A binder for this site on the transcriptional activator LuxR from Acetobacteraceae had to solve a problem of mixed chemistry. Aliphatic and aromatic side chains, which favor burial, lay beside polar groups that need new hydrogen-bond partners when water is displaced.

Target sequence: MRQASEIDELNQSFRTLVARLGPFAHAVGIIHKTRLGERYLVDTTYPKQWQEHYVRNNYQKIDPVIDPVNHGLTPYDWKQVYIRNADQRKIMNEFRDISFQTGHAIPFYLTPSMLLLVSVASPEKEIDFRTKALLQLIVGQYHTRYCQLAKLLRHDDRPLVTEREQECLLWVAQGKDTTETGSILSISDNTVKHHLKNVMQKLGCHNRVQAVVRAIQLGLIHP

Starting 90-residue minibinder: MSDDDEDPDVLAARILDALGEEINVFEIYRRIYRLSSRKRREVAVAVIERLFARLGLDDLDPEEKASLRDAFVASVYLPGGYLRLRDRLQ

Backbone model:
């Protein structure tokens, strides 16, 4: 109850901040990363008629902006989004029909399997780079406060993966085995295996390929 | 190596100069994260202080600026915005 009231206050503060940056509409959603994962709307300023239309047509299941193929480790513009089929193109055309010409989507992970995604829609042909940077900063602030209120994570400035774990991941991403990686890093094969096991546990993965993919998605490595 | 020996303010200026006028905050997170663990926090603080001026945020009240600073520093460790999983993964 108190937690729900505090999230409503956070949403109102965020609406105020976004409104100061431009004539935007936005949506804040939680997305489970699997294709069968759930989509949960936290807040939005889209017109009510659009919201009702969106839900009635189950657009949350096919919306190309939130399609897993477009979930990135970095913010993306709507024009960069891959459109798979005609149903997805129809959704984007309908956004234009209600005057939203462009958009900018900003992802933050809540857990290895859950994203907080903020999508900002603009009636203008472009969102300038300064405004995108400001949006990215205030979404980061929203994300931190959301995690605290939802009790998902405690604030901690320690890195998720250690430097050695990152180094092991980078060489594995380049196709090196544990013996080769150990030779490059001047550590034993068993030490490399230990680091990779720790990374897999930290990222919720069951194998090295999955760990490399997840680390790239989280921005922990850049092959 | 050389980055560990440099003043955090010099590193912050270099990071921002490398990006030019078009600021991608997530690219900033990645550049800071590549630094040694000893430098990351200090450099992150130096970067966000410079960003306040560049982005026209100097007129925010002190508590809001502190909140943005804390969130920015936290975001360095999880460029995708993921703060901490250590206790849940152990």
């Amino acid at each position: 109850m108190r937690q729900a009231s505090e999230i409503d206050e956070l949403n109102q503060s965020f609406r105020t901040l976004v409104a100061r940056l431009g004539p935007f509409a936005h949506a804040v959603g939680i997305i489970h990363k699997t294709r069968l994962g759930e989509r949960y709307l936290v807040d939005t300023t889209y017109p009510k008629q659009w919201q009702e239309h969106y839900v009635r047509n189950n657009y949350q299941k096919i919306d190309p902006v939130i399609d897993p193929v477009n979930h990135g480790l970095t913010p993306y513009d709507w024009k960069q989004v891959y459109i798979r089929n005609a149903d997805q193109r129809k959704i984007m055309n309908e956004f234009r029909d209600i005057s939203f010409q462009t958009g900018h989507a900003i992802p933050f992970y809540l857990t290895p399997s859950m994203l907080l995604l903020v999508s900002v829609a603009s009636p203008e042909k472009e969102i300038d780079f300064r405004t995108k940077a400001l949006l990215q900063l205030i979404v980061g602030q929203y994300h931190t406060r959301y995690c605290q209120l939802a009790k998902l994570l405690r604030h901690d400035d320690r890195p998720l993966v250690t430097e050695r774990e990152q180094e092991c991941l980078l060489w594995v991403a380049q196709g090196k085995d544990t013996t080769e990686t150990g030779s490059i890093l001047s550590i034993s094969d068993n030490t490399v295996k230990h680091h990779l096991k720790n990374v897999m546990q930290k990222l919720g993965c069951h194998n090295r390929v999955q760990a490399v993919v997840r680390a790239i998605q989280l921005g922990l490595i850049h092959p | 190596m050389s980055d560990d020996d440099e003043d955090p303010d010099v590193l912050a200026a270099r990071i921002l100069d490398a990006l030019g006028e078009e600021i991608n905050v997530f690219e900033i997170y990645r550049r800071i994260y590549r630094l040694s663990s000893r430098k990351r926090r200090e450099v992150a603080v130096a970067v966000i202080e410079r960003l306040f001026a560049r982005l026209g945020l100097d007129d925010l009240d002190p508590e809001e600026k502190a909140s943005l600073r804390d969130a920015f520093v936290a975001s360095v460790y999880l460029p995708g915005g993921y703060l901490r999983l250590r206790d849940r993964l152990q």

All structures and binding changes were computed predictions, not measurements. Each variant was built on the incumbent, the best design so far. Mutated residues belong to the binder, and their contact partners to the target.

Next to the starting design, the Pro79 to Asn variant was predicted to bind better. In helix 4, proline had rested against target Gly219, whereas asparagine lay against Phe108. The pose shifted, trading contacts with target Leu220 and His222 for new packing on Leu73, Thr74 and Pro159. Removing the rigid proline may have allowed this reseating. The variant became the incumbent.

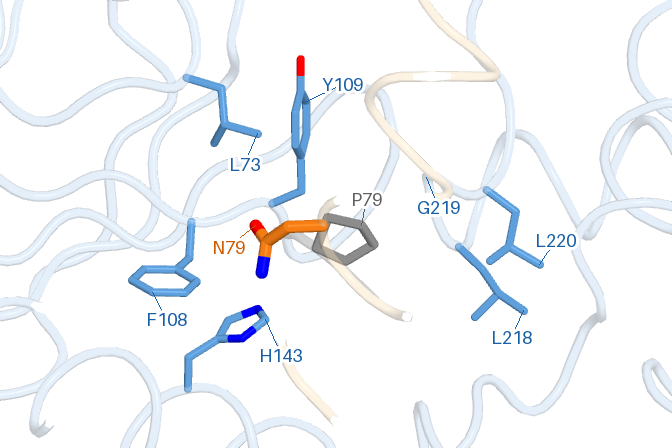
Pro79 to Asn, with the old side chain gray, the new one orange, and target residues including Phe108 and Gly219 blue. Dashes in these pictures mark polar contacts in a single prediction; a bond that most other predictions lack is treated as absent in the text.

With Phe72 to Ile and Leu78 to Phe, modelled binding appeared greatly diminished. Ile72 still touched target Leu137, and Phe78 added Leu110, Cys147 and Leu152 to its partners, but binder Ile48 left Leu137 and binder Ser67 lost its hydrogen bond to Gln141. Neither helix 4 mutation could be blamed alone.

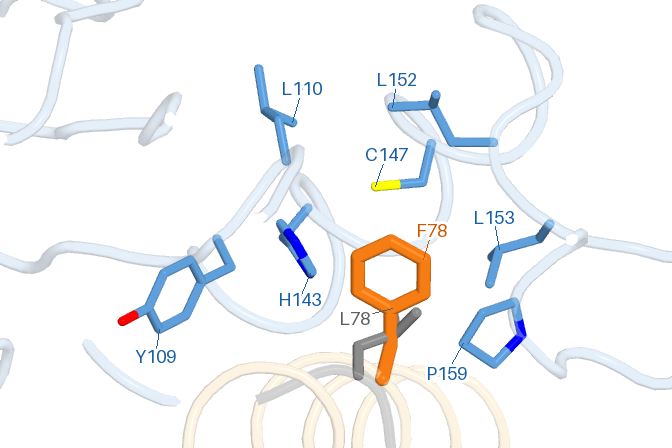
Leu78 to Phe, near target His143, Cys147 and Leu153.

Tyr82 to Arg left the binder's predicted hold as it was. The helix 4 tyrosine had lain along target Tyr109 through Pro112 and hydrogen-bonded to the Leu110 backbone. Arginine kept only Tyr109, suggesting that the other contacts were dispensable. The tie left the incumbent in place.

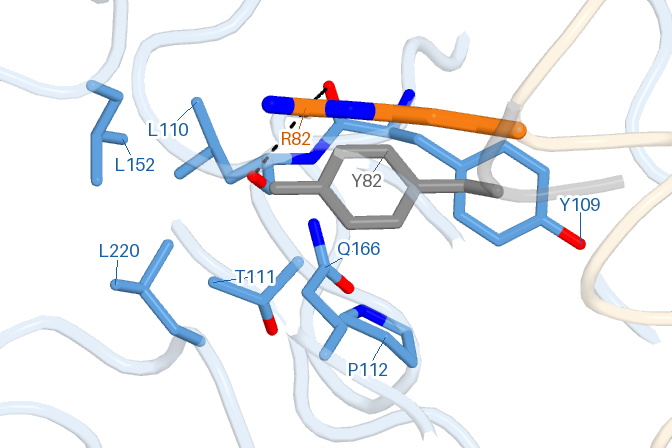
Tyr82 to Arg, beside target Tyr109, Leu110 and Pro112.

Tyr82 to Ile rendered the binder no more or less sticky in the model. Isoleucine retained target Tyr109, Thr111 and Pro112 without the hydrogen bond, so neither the ring nor its hydroxyl seemed essential.

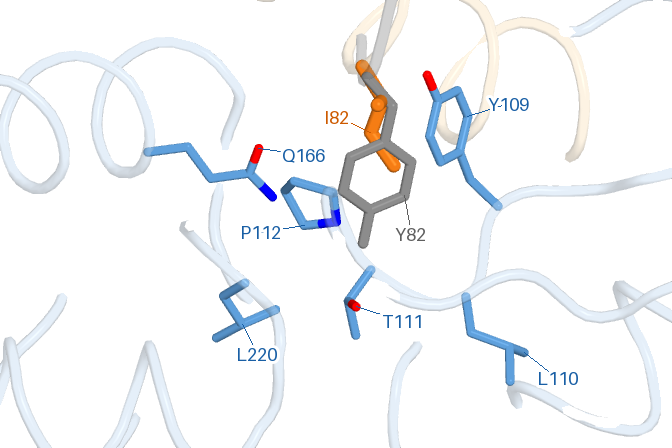
Tyr82 to Ile, with target Tyr109, Thr111 and Pro112.

As a result of Val25 to Tyr, predicted affinity decreased. Valine, in helix 2, had nestled against target Gln136 and Leu137, its backbone hydrogen-bonded to Gln136. Tyrosine kept the packing but exchanged that bond for one to the Ala133 backbone. The ring may have been too bulky for so close an approach.

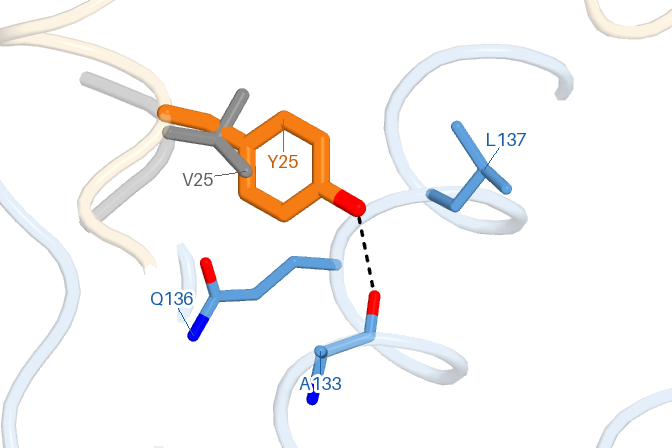
Val25 to Tyr, against target Ala133, Gln136 and Leu137.

The Arg86 to Met variant was computed to bind about as well as the incumbent. The helix 4 arginine had only grazed target Lys33, Gly72, Leu73 and Tyr109, and methionine found no lasting partner, so there was probably little to lose.

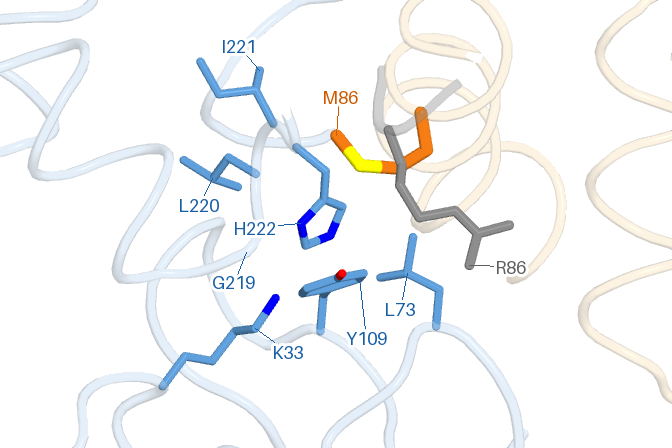
Arg86 to Met, with target Lys33, Leu73 and Tyr109.

In the presence of Ile23 to Met, predicted binding appeared unaffected. This loop residue kept target Ala133, reached Phe129 and made a backbone hydrogen bond to Gln136. Binder Tyr82 meanwhile slipped off Thr111 and Pro112, possibly offsetting the gains.

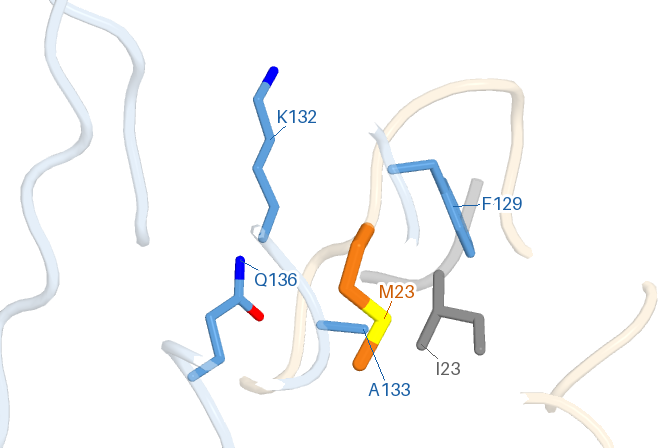
Ile23 to Met, near target Phe129, Ala133 and Gln136.

Ser75 to Asn with Gly81 to Tyr left the modelled hold tighter. Serine had merely brushed the target, whereas Asn75 packed against Phe108 and hydrogen-bonded to His143, Thr144 and the Gly140 backbone. The longer amide, both donor and acceptor, seemed well suited to this polar cluster. Position 81, also in helix 4, had no stable contact before or after, making Asn75 the likelier contributor, although no variant isolated it. Both mutations joined Asn79 in the incumbent.

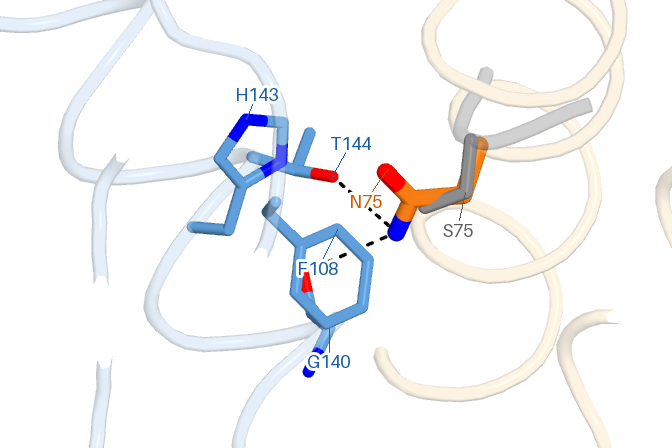
Ser75 to Asn, among target Phe108, Gly140, His143 and Thr144.

Leu78 to Thr made the binder neither more nor less sticky than the new incumbent in the prediction. Leucine had touched target His143, Leu153, Arg158 and Pro159, while the smaller threonine reached only Leu153. The contacts did not explain why this loss was tolerated.

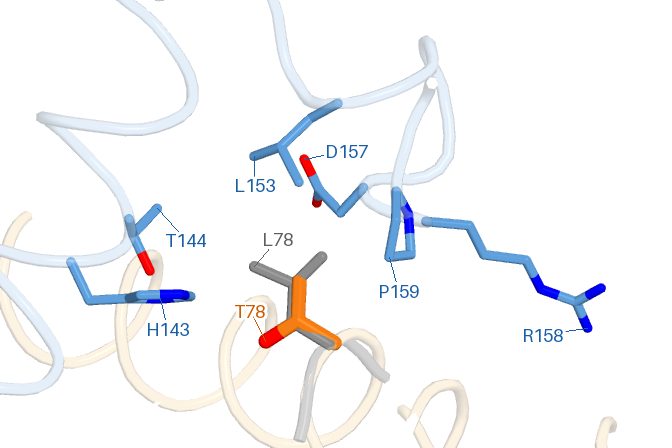
Leu78 to Thr, with target His143, Leu153 and Pro159.

After Leu78 to Met and Leu83 to Phe, computed affinity held. Methionine preserved nonpolar contact with target Leu153 and Pro159 but gave up His143 and Arg158. Further along helix 4, Phe83 settled onto target Leu73, which leucine had only skimmed, without net benefit.

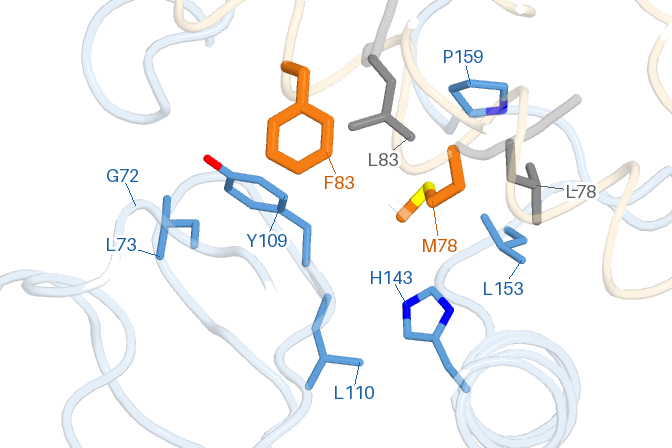
Leu78 to Met and Leu83 to Phe, near target Leu73, Leu153 and Pro159.

Next to the incumbent, the variant with Val25 to Met and Leu55 to Phe was predicted to bind worse. Met25 kept its backbone bond to target Gln136 but lost Leu137. In helix 3, Phe55 retained leucine's contacts and added packing against Arg130. Excess bulk at position 25 would fit the earlier tyrosine result, but either mutation could have been responsible.

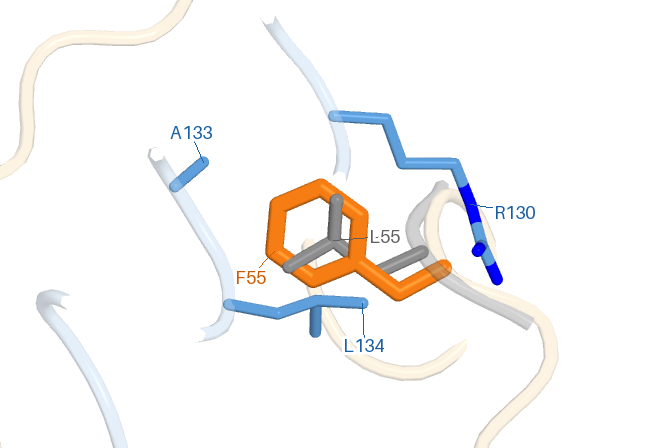
Leu55 to Phe, by target Arg130, Ala133 and Leu134, with the old binder laid onto the new pose.

With Val25 to Gly and Arg86 to His, modelled binding appeared unchanged. Glycine gave up valine's packing yet kept the backbone bond to target Gln136, while position 86 switched its hydrogen bond from the Gly72 backbone to Lys33. Position 25 seemed to tolerate shrinking better than growing, unless histidine masked a loss.

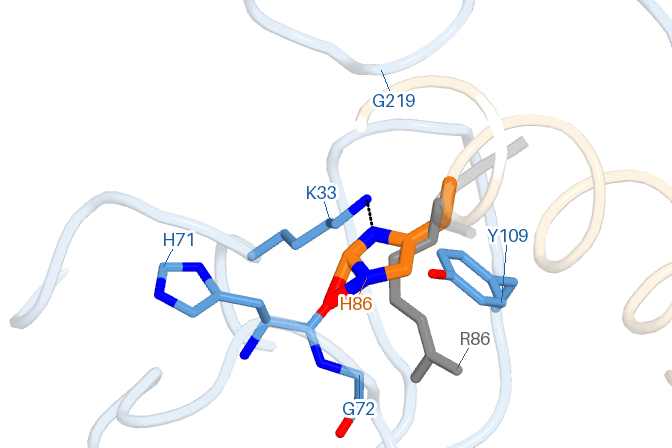
Arg86 to His, by target Lys33 and Gly72, with the old binder laid onto the new pose.

Leu55 to Phe with Phe72 to Gln left the predicted hold far looser. Phe55 lost target Leu134. Gln72 stayed against Leu137 and hydrogen-bonded to its backbone, but binder Val25 lost that leucine. Placing a polar amide on a hydrophobic patch was plausibly costly, though Phe55 may have shared the blame.

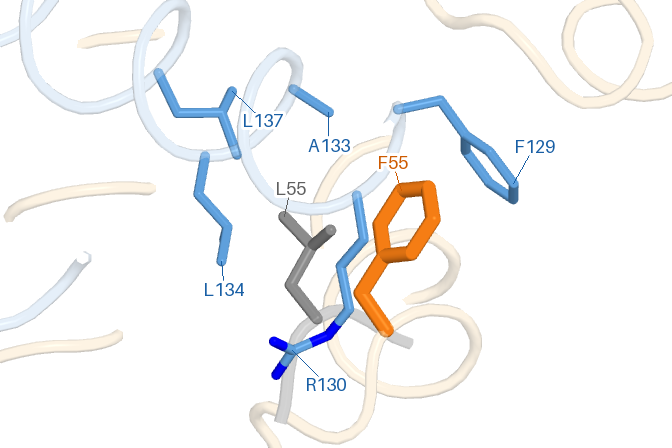
Leu55 to Phe, with target Arg130, Ala133, Leu134 and Leu137.

Phe26 to Ile left the modelled binder about as sticky as before. This helix 2 position kept target Pro75 and Phe108 while exchanging Ile106 and Pro107 for Leu73 and Thr74. New hydrogen bonds from binder Ile23 and Asn24 may have compensated for the missing ring.

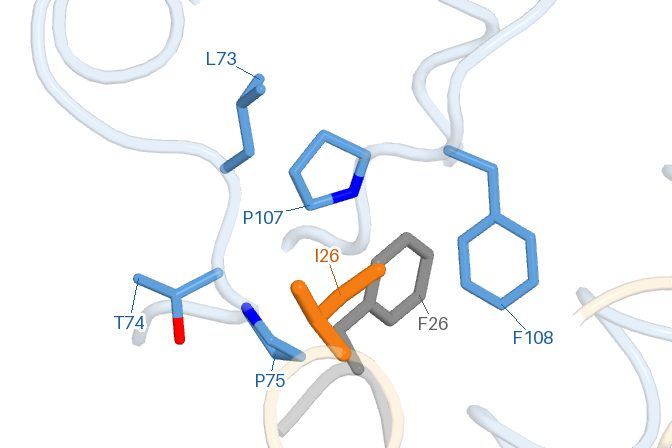
Phe26 to Ile, by target Leu73, Pro75 and Phe108, with the old binder laid onto the new pose.

Following Phe26 to Leu, expected affinity held. Leucine covered target Thr74, Pro75, Pro107 and Phe108, much of the ring's former surface, again suggesting that an aliphatic side chain sufficed.

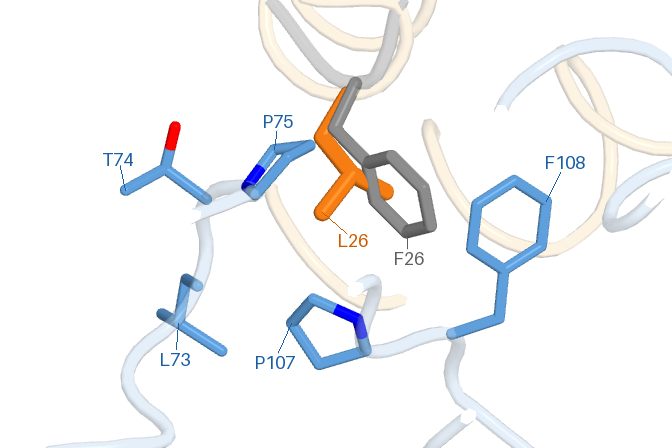
Phe26 to Leu, by target Pro75, Pro107 and Phe108, with the old binder laid onto the new pose.

Compared with the incumbent, the variant with Phe72 to Pro and Asn79 to Asp was predicted to bind far worse. The old residues had rested on target Leu137 and Phe108, respectively, but the variant could not be placed reliably. Proline may have disrupted helix 4, and aspartate may have brought an unwelcome charge to a nonpolar surface.

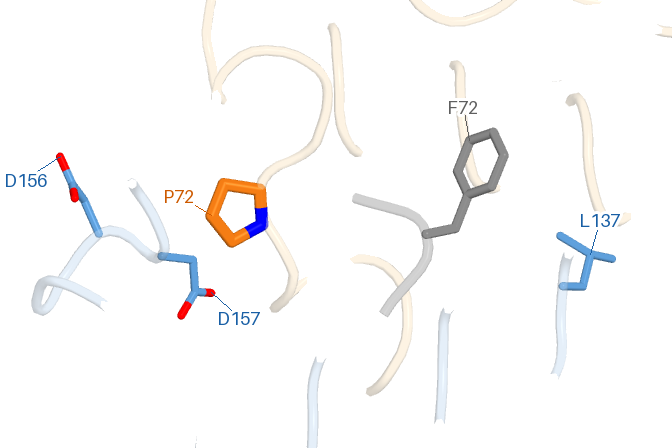
Phe72 to Pro, with target Leu137, Asp156 and Asp157, the variant being laid onto the earlier design's pose.

The best design combined Ser75 to Asn, Pro79 to Asn and Gly81 to Tyr. It had a confidently modelled interface and was predicted to bind far better than the start.

Final sequence: MSDDDEDPDVLAARILDALGEEINVFEIYRRIYRLSSRKRREVAVAVIERLFARLGLDDLDPEEKASLRDAFVANVYLNGYYLRLRDRLQ

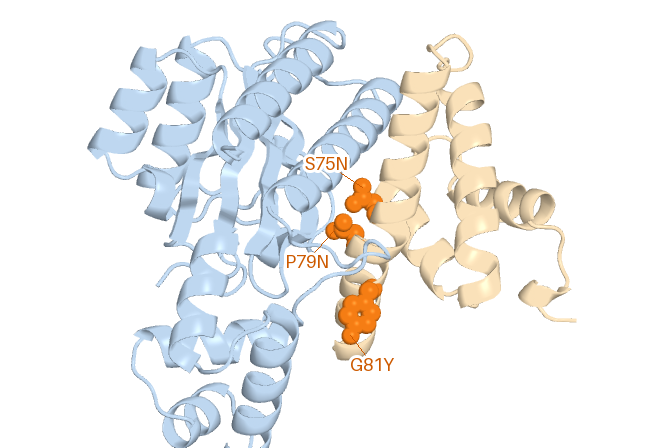
The final complex, with the target pale blue, the binder pale orange and the changed side chains as orange spheres.

The predictions favored a binder that met each part of the site with matching chemistry. Nonpolar binder residues Ile23, Val25, Ile48, Leu55, Leu57 and Phe72 covered the target patch of Ala133, Leu134 and Leu137, while phenylalanine, leucine or isoleucine at position 26 served against target Pro75 and Phe108. On helix 4, asparagine was favored over proline at 79 and, in the company of Tyr81, over serine at 75, where it reached target Gly140, His143 and Thr144. Binder positions 23, 78, 82 and 86 accepted some substitutions without gain.

The predictions argued against enlarging binder Val25 and, less certainly, Leu55. Every variant lacking Phe72 fared far worse, so its ring appeared worth keeping, although each carried a second mutation and two tolerated variants lost its contact with target Leu137.